Biochemist: The target is bacterial holo-[acyl-carrier-protein] synthase: MILRSGVDIVEIRRLDEVNPAIRERFIRRVFTEREIELAGGSSASLAGRFAAKEAVSKALGTGIGYVRWREIEIQRGLAGEPRLVLHGRAQEVARHLGLQTWTVSISHGREHAVAMAVAIGEEGDGIQ

The starting design is a 71-residue minibinder: MKNLSDKEKKEKIKEMAREQIEDNAVMFTLSEVISEFENYLNLIDEYGFTPSNIEFGLDYLVEQYKEFKKQ

Here is the predicted structure of the unmutated complex.
């Protein structure tokens, strides 16, 4: 049995402190079209998803670079809860680590967004 | 591993650094961006980057972060 976790907190205002052209490019680089739609223009919602992606990257042990932001997608489940979908290198890393089941939680207030990711699974070959 | 000259490796690292700035500099501090890029350069083995190449890349990244924050 393997257990991995990650947590992250971000300042929502950082997203609003750059000029609109930079903000738009950043959003398109980091978020899928689905995620942008789900956020509905809310900087708090985008910051929450950003924190969730970072928390997942910490649980994977890679950070962001090798694993890309859009490879860690935070969709919405049937009850409105965040639902993680991994793609590309993120998916390969999770598989290699034996991580099978994920949960993600997101919260935000006026100034900050925080997210937590937890994953469990069975140990993969040669990962010990 | 690609068969790249030292000059070609430096150009590739500069390209990667510019991408990392676009991805990360809005939300991350300089130290966080440095940390993420260093980890990326250590994980990727496709180009045969030497420690000297990584040091060059981190120096270039810092310059690019500063330019980005002036915008």
């Amino acid at each position: 049995m393997i257990l991995r976790s990650g947590v992250d907190i971000v300042e929502i205002r950082r997203l609003d402190e750059v000029n609109p052209a930079i903000r738009e490019r950043f959003i398109r680089r980091v978020f899928t079209e689905r995620e942008i739609e789900l956020a509905g223009g809310s900087s708090a919602s985008l910051a929450g998803r950003f924190a969730a992606k970072e928390a997942v990257s910490k649980a994977l042990g890679t950070g962001i670079g090798y694993v890309r932001w859009r490879e860690i997608e935070i969709q919405r489940g049937l009850a409105g809860e965040p639902r993680l979908v991994l793609h590309g290198r993120a998916q390969e890393v999770a598989r290699h680590l034996g991580l099978q089941t994920w949960t993600v939680s997101i919260s935000h207030g006026r100034e900050h967004a925080v997210a937590m990711a937890v994953a469990i699974g069975e140990e993969g070959d040669g990962i010990q | 591993m690609k068969n790249l000259s030292d000059k070609e490796k430096k150009e590739k690292i500069k390209e990667m650094a510019r991408e990392q700035i676009e991805d990360n500099a809005v939300m991350f501090t300089l130290s966080e961006v440095i940390s993420e890029f260093e980890n990326y350069l250590n994980l990727i083995d496709e180009y045969g980057f030497t420690p000297s190449n990584i040091e060059f890349g981190l120096d270039y990244l810092v310059e690019q972060y500063k330019e980005f924050k002036k915008q």

Where does it sit?

Structural biologist: Its first two helices and their connecting loop cover a hydrophobic patch that includes target Phe26, Phe50 and Trp69. Nearby are the target's Arg14, Arg25, Arg29, Arg68 and Glu54, and its loop from Thr62 to Tyr66. All structures and outcomes here are model predictions, untested by experiment.

Biochemist: Any binding penalty from Glu36Asn?

Structural biologist: None; it's a predicted bonus. In helix 2, Glu36 hydrogen-bonds to the backbone of target Ile64 but lies near target Glu54. Asparagine rests against Ile64 without the charge, probably relieving repulsion. This becomes the parent sequence.

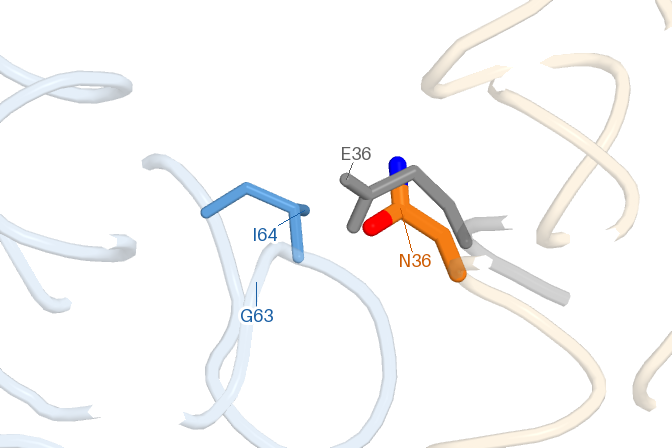
Glu36Asn beside target Gly63 and Ile64, with the old side chain gray, the new one orange and target residues blue. Here and below, any dashes link polar atoms that lie close in one sampled model; the text follows the consensus of the predictions, so the two can differ.

Biochemist: What's the effect of Glu22Tyr/Asp23Tyr on binding?

Structural biologist: Negative, and strongly so in the prediction. These helix 1 acids form salt bridges, Glu22 with target Arg25 and Asp23 with target Arg29 and Arg68. Tyrosines cannot replace that charge pairing, and the variant has no reliable modelled placement.

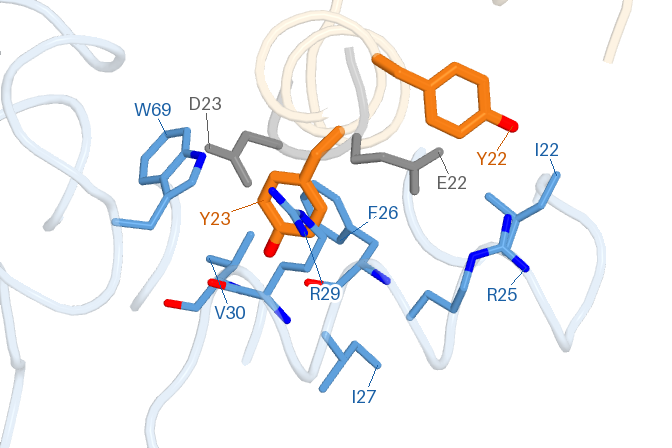
Glu22Tyr/Asp23Tyr laid onto the parent's pose, near target Arg25, Arg29 and Trp69.

Biochemist: Is Gln20Leu/Phe28Leu harmful or helpful?

Structural biologist: Helpful, the model suggests. In helix 1, Leu20 gives up glutamine's hydrogen bond to the target Ile64 backbone and only grazes that loop. Leu28, in the binder's loop, keeps phenylalanine's packing against target Phe50, Glu54 and Trp69, and adds a backbone hydrogen bond to target Arg14. Either could be responsible, and both carry forward.

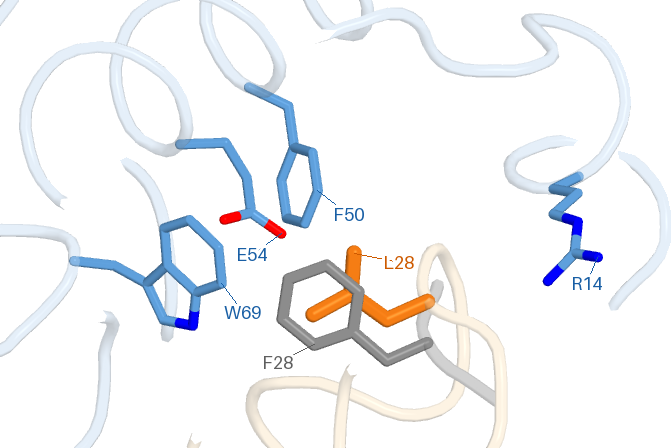
Phe28Leu among target Arg14, Phe50, Glu54 and Trp69.

Biochemist: I need a binder at least as good as the parent sequence. Does Thr29Val/Phe68Met clear that bar?

Structural biologist: No, it's predicted to fall short. Loop residue 29 just brushes target Arg14 either way. In helix 3, Met68 loses phenylalanine's light touch on target Ile22, while binder Val26 loses target Leu15. Thinner hydrophobic contact may explain it.

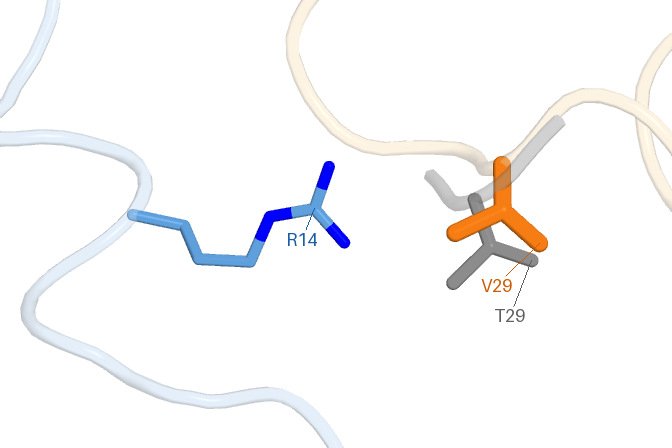
Thr29Val beside target Arg14.

Biochemist: Is Leu28Met/Asn36Glu an upgrade?

Structural biologist: No, it's a predicted downgrade. Met28 keeps target Phe50 and Trp69 but loses the Glu54 packing and the Arg14 backbone bond. Glu36 puts negative charge back near target Glu54, plausibly adding to the cost.

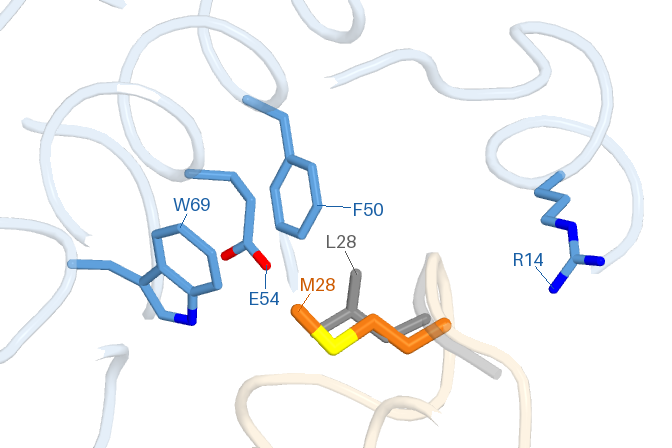
Leu28Met among target Arg14, Phe50, Glu54 and Trp69.

Biochemist: For Glu32Asp/Lys69Arg, which way does binding move?

Structural biologist: Neither way, by the prediction. Residue 32 in helix 2 stays negative near target Asp8 and Glu54, and residue 69 in helix 3 stays positive near target Arg14. The like-charge pairings persist, and the parent sequence stands.

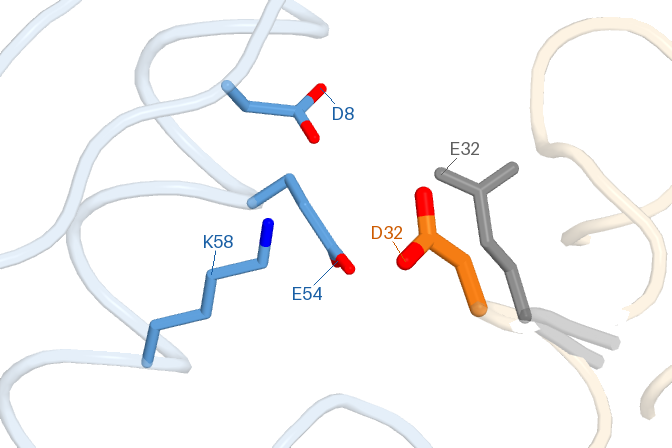
Glu32Asp near target Asp8, Glu54 and Lys58.

Biochemist: Any penalty from Leu20Ala/Glu22Ile?

Structural biologist: Yes, a large predicted one, and the model cannot place the binder with confidence. Alanine shortens a side chain that skims target Ile64 and Gly65, and isoleucine cannot form Glu22's salt bridge to target Arg25. I suspect the lost charge, but the substitutions aren't separated.

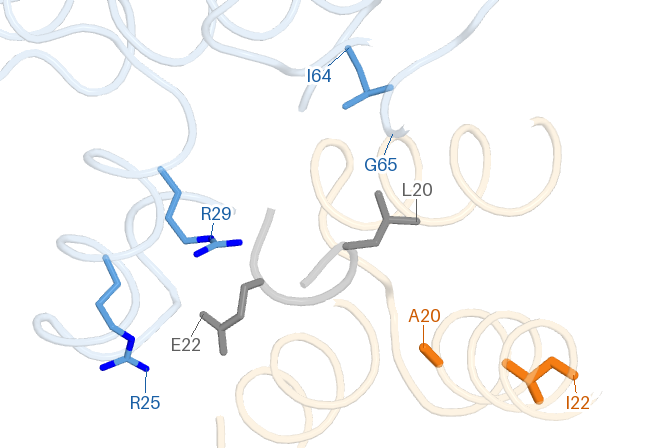
Leu20Ala/Glu22Ile laid onto the parent's pose, near target Arg25, Arg29, Ile64 and Gly65.

Biochemist: What's the effect of Thr29Glu/Asn36Glu?

Structural biologist: Negative, as modelled. Glu29 turns a glancing contact with target Arg14 into a salt bridge, but Glu36 again faces target Glu54, and binder Leu28 loses target Trp69. The new bridge apparently cannot compensate.

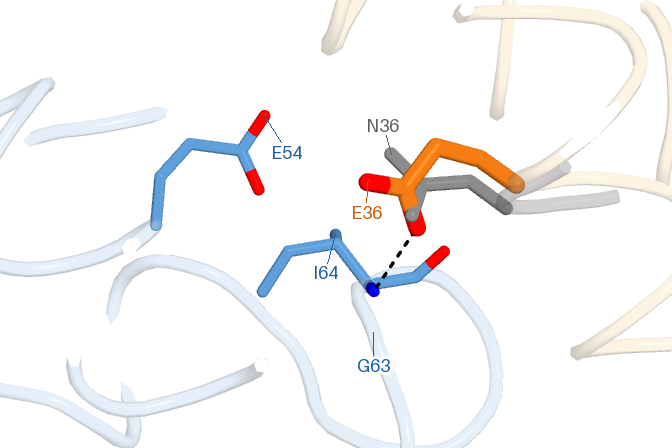
Asn36Glu near target Glu54, Gly63 and Ile64.

Biochemist: Is Met27Phe/Phe68Leu harmful or helpful?

Structural biologist: Very harmful, according to the prediction. Met27, in helix 1, nestles among target Val10, Arg14, Leu15, Phe26 and Phe50. Phenylalanine loses Leu15, perhaps because a rigid ring adapts less well than a flexible chain. Leu68 also loses the faint contact with target Ile22.

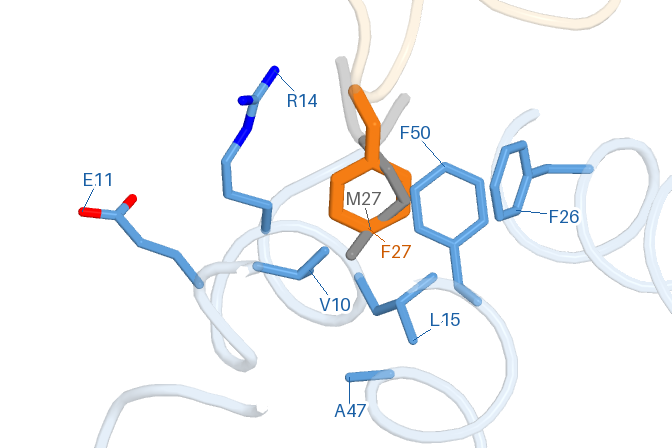
Met27Phe among target Val10, Arg14, Leu15, Phe26 and Phe50.

Biochemist: Does Asn36Asp/Tyr40Ser at least match the parent sequence?

Structural biologist: No, it's expected to fall far short. Asp36 keeps the backbone bond to target Ile64 but brings an acid near Glu54. In helix 2, Tyr40 lies on target Gly65 and Tyr66 and hydrogen-bonds to Arg68. Serine keeps Gly65 and bonds to the Tyr66 backbone, but supplies no aromatic packing.

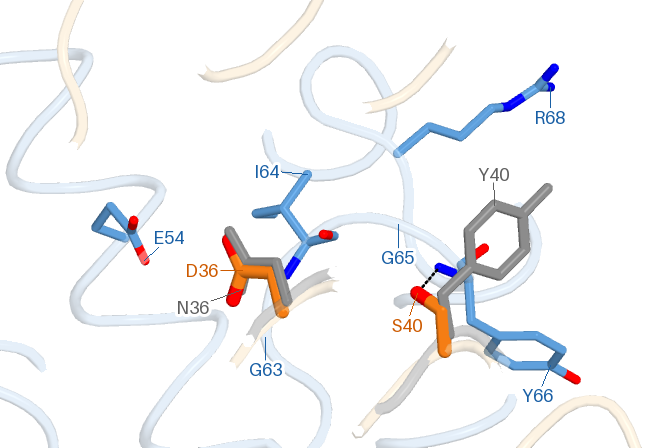
Asn36Asp/Tyr40Ser near target Glu54, Ile64, Tyr66 and Arg68.

Biochemist: Is Asn24Ser/Asn42Leu an upgrade?

Structural biologist: Yes, a predicted upgrade. In helix 1, Asn24 hardly reaches target Trp69, whereas serine hydrogen-bonds to it. Residue 42 in helix 2 has no stable target contact either way, though leucine may favor the helix. The credit can't be divided, and both join the parent sequence.

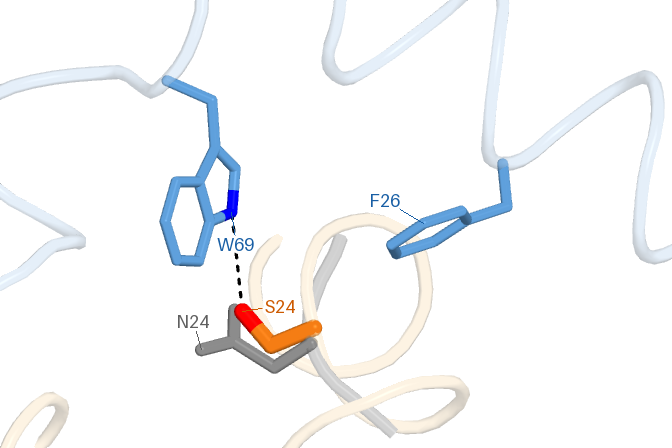
Asn24Ser near target Phe26 and Trp69.

Biochemist: Which way does Ser35Gly/Tyr40Ser move binding?

Structural biologist: Downward, in the model. Ser40 again trades ring packing on target Tyr66 for a backbone hydrogen bond. Residue 35 makes no lasting target contact, but glycine could loosen helix 2.

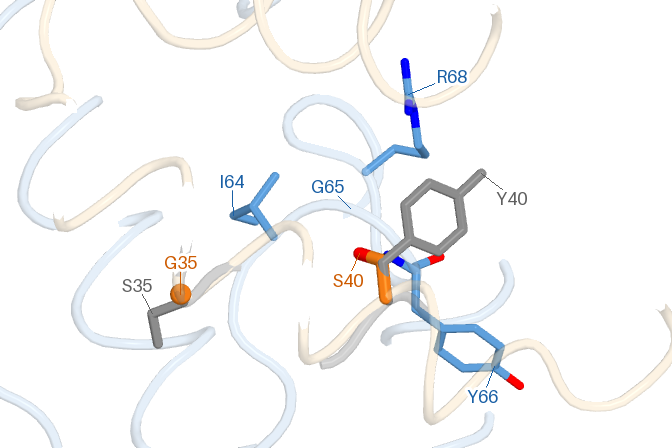
Ser35Gly/Tyr40Ser near target Ile64, Gly65, Tyr66 and Arg68.

Biochemist: Any penalty from Leu28Tyr/Asn39Thr?

Structural biologist: Yes, a penalty is predicted. Tyr28 gains a hydrogen bond to target Glu54 but leaves Phe50, suggesting a poorer fit to the hydrophobic patch. In helix 2, Thr39 still touches target Thr62 but lacks asparagine's bond to its backbone.

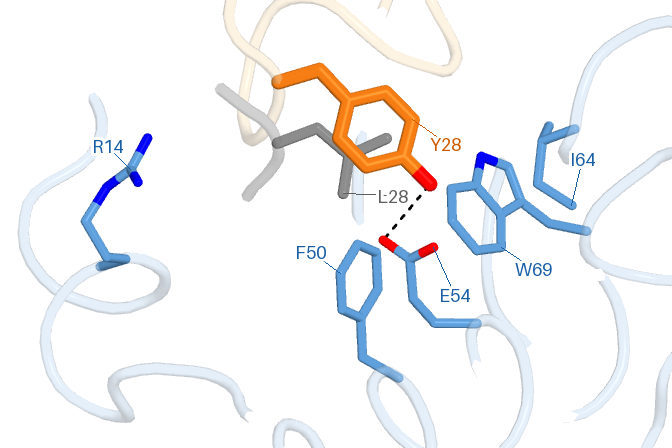
Leu28Tyr among target Arg14, Phe50, Glu54, Ile64 and Trp69.

Biochemist: And the effect of Asp23Leu?

Structural biologist: Strongly negative, the model says. Aspartate pairs with target Arg29 and Arg68, packs against Trp69 and makes a backbone hydrogen bond to it. Leucine merely leans on Arg29, and binder Ser24 loses its Trp69 bond too. This lone substitution points to Asp23 as an anchor.

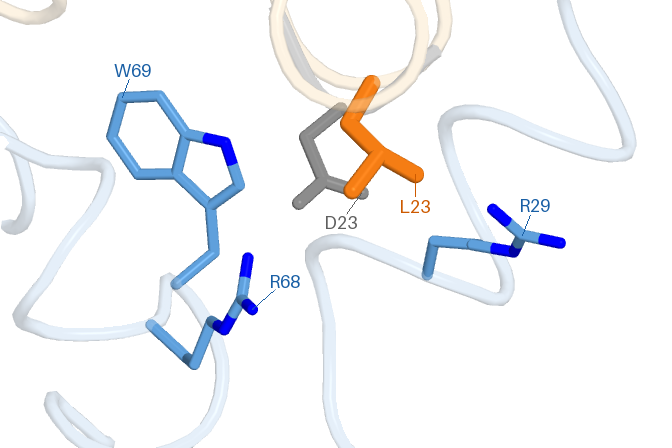
Asp23Leu beside target Arg29, Arg68 and Trp69.

Biochemist: Is Glu19Asn/Tyr40Lys harmful or helpful?

Structural biologist: Markedly harmful, as computed. In helix 1, Asn19 has a backbone hydrogen bond to target Arg29 but loses glutamate's salt bridge to Arg68. Lys40 abandons target Tyr66 and sets a positive charge near that same Arg68. Attraction probably gives way to repulsion.

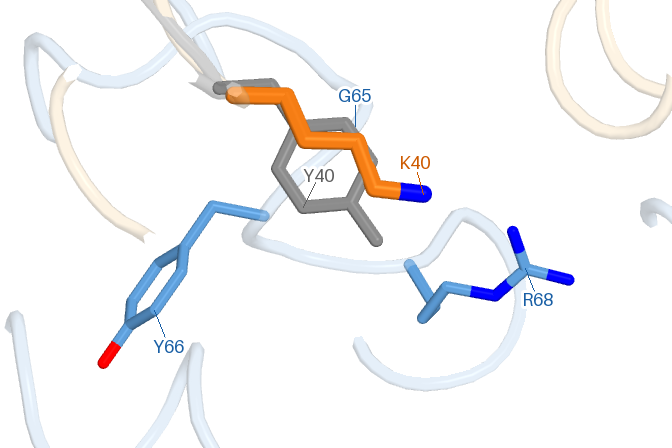
Tyr40Lys near target Gly65, Tyr66 and Arg68.

Biochemist: Does Leu20Phe/Tyr40His hold up against the parent sequence?

Structural biologist: No, its predicted binding is weaker. Phe20 adds target Gly65 to leucine's Ile64 contact, and His40 still covers target Gly65 and Tyr66, so the local contacts don't explain it. Elsewhere, binder Leu28 loses target Trp69 and Met27 loses its backbone bond to Arg14, hinting at a shifted fit.

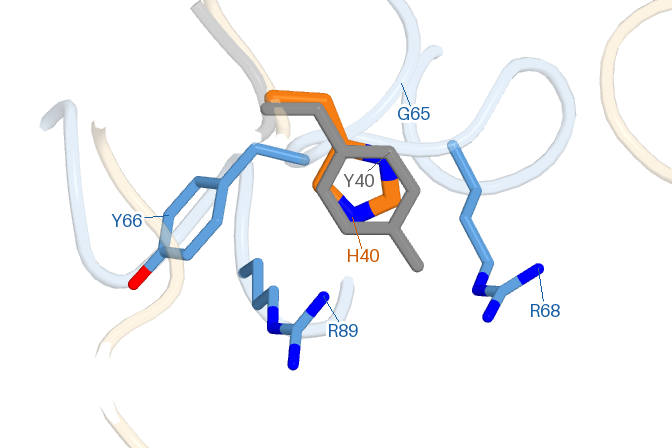
Tyr40His near target Gly65, Tyr66, Arg68 and Arg89.

Biochemist: Is Ile44Leu an upgrade?

Structural biologist: No, it's a steep predicted downgrade. Ile44, in the loop after helix 2, only grazes target Tyr66 and Arg89, and leucine makes no steady contact. That seems too little to explain it. Binder Asp23 and Ser24 also lose their hydrogen bonds to target Trp69, so the altered branching may disturb the binder's own packing.

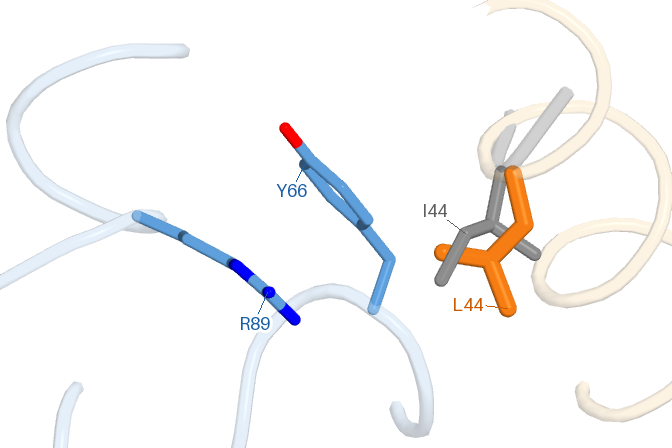
Ile44Leu near target Tyr66 and Arg89.

Biochemist: Which way does Ile34Lys/Gln64Glu move binding?

Structural biologist: Upward: predicted binding improves, and both are kept. Neither residue 34 in helix 2 nor residue 64 in helix 3 has a stable target contact before or after, so contacts offer no explanation. An effect on the binder's own fold is possible.

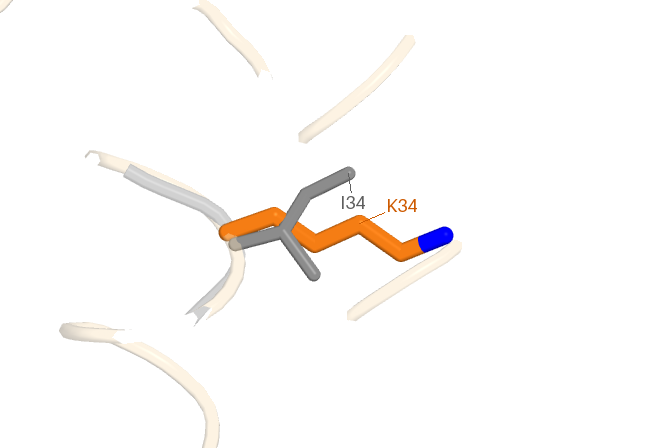
Ile34Lys, with no target residue close enough to be drawn.

Biochemist: Which design is best overall?

Structural biologist: That last variant, carrying Gln20Leu/Asn24Ser/Phe28Leu/Ile34Lys/Glu36Asn/Asn42Leu/Gln64Glu. It is predicted to bind far better than the starting design, with a confidently modelled interface. Its sequence is: MKNLSDKEKKEKIKEMARELIEDSAVMLTLSEVKSNFENYLLLIDEYGFTPSNIEFGLDYLVEEYKEFKKQ

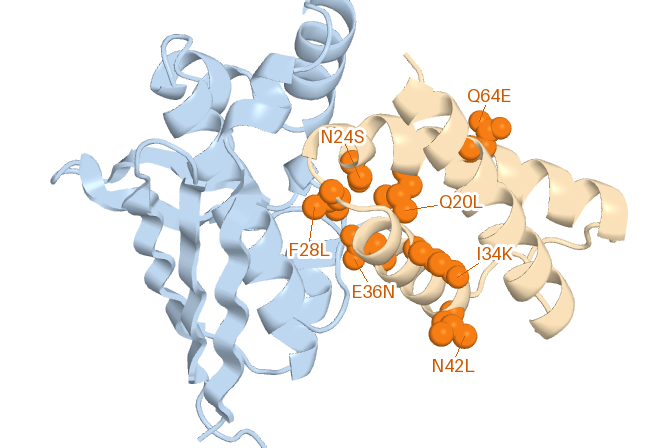
The final complex, with the target pale blue, the binder pale orange and side chains that differ from the start as orange spheres.

Biochemist: So what does this target want from a binder?

Structural biologist: The predictions favor acids at binder positions 19, 22 and 23, facing target Arg25, Arg29 and Arg68, with the clearest evidence for Asp23. They favor Val26, flexible Met27 and Leu28 on the hydrophobic patch, and a small hydrogen-bonding Ser24 beside target Trp69. Along the target's Thr62 to Tyr66 loop, they favor Leu20, neutral polar Asn36 and Asn39, aromatic Tyr40, and isoleucine retained at 44.

They disfavor removing the helix 1 acids, placing an acid at 36 near target Glu54, and swapping Ile44 even for leucine. Aromatic rings at 27 or 28 and serine, lysine or histidine at 40 also look unfavorable, though those preferences rest on paired substitutions and are less certain.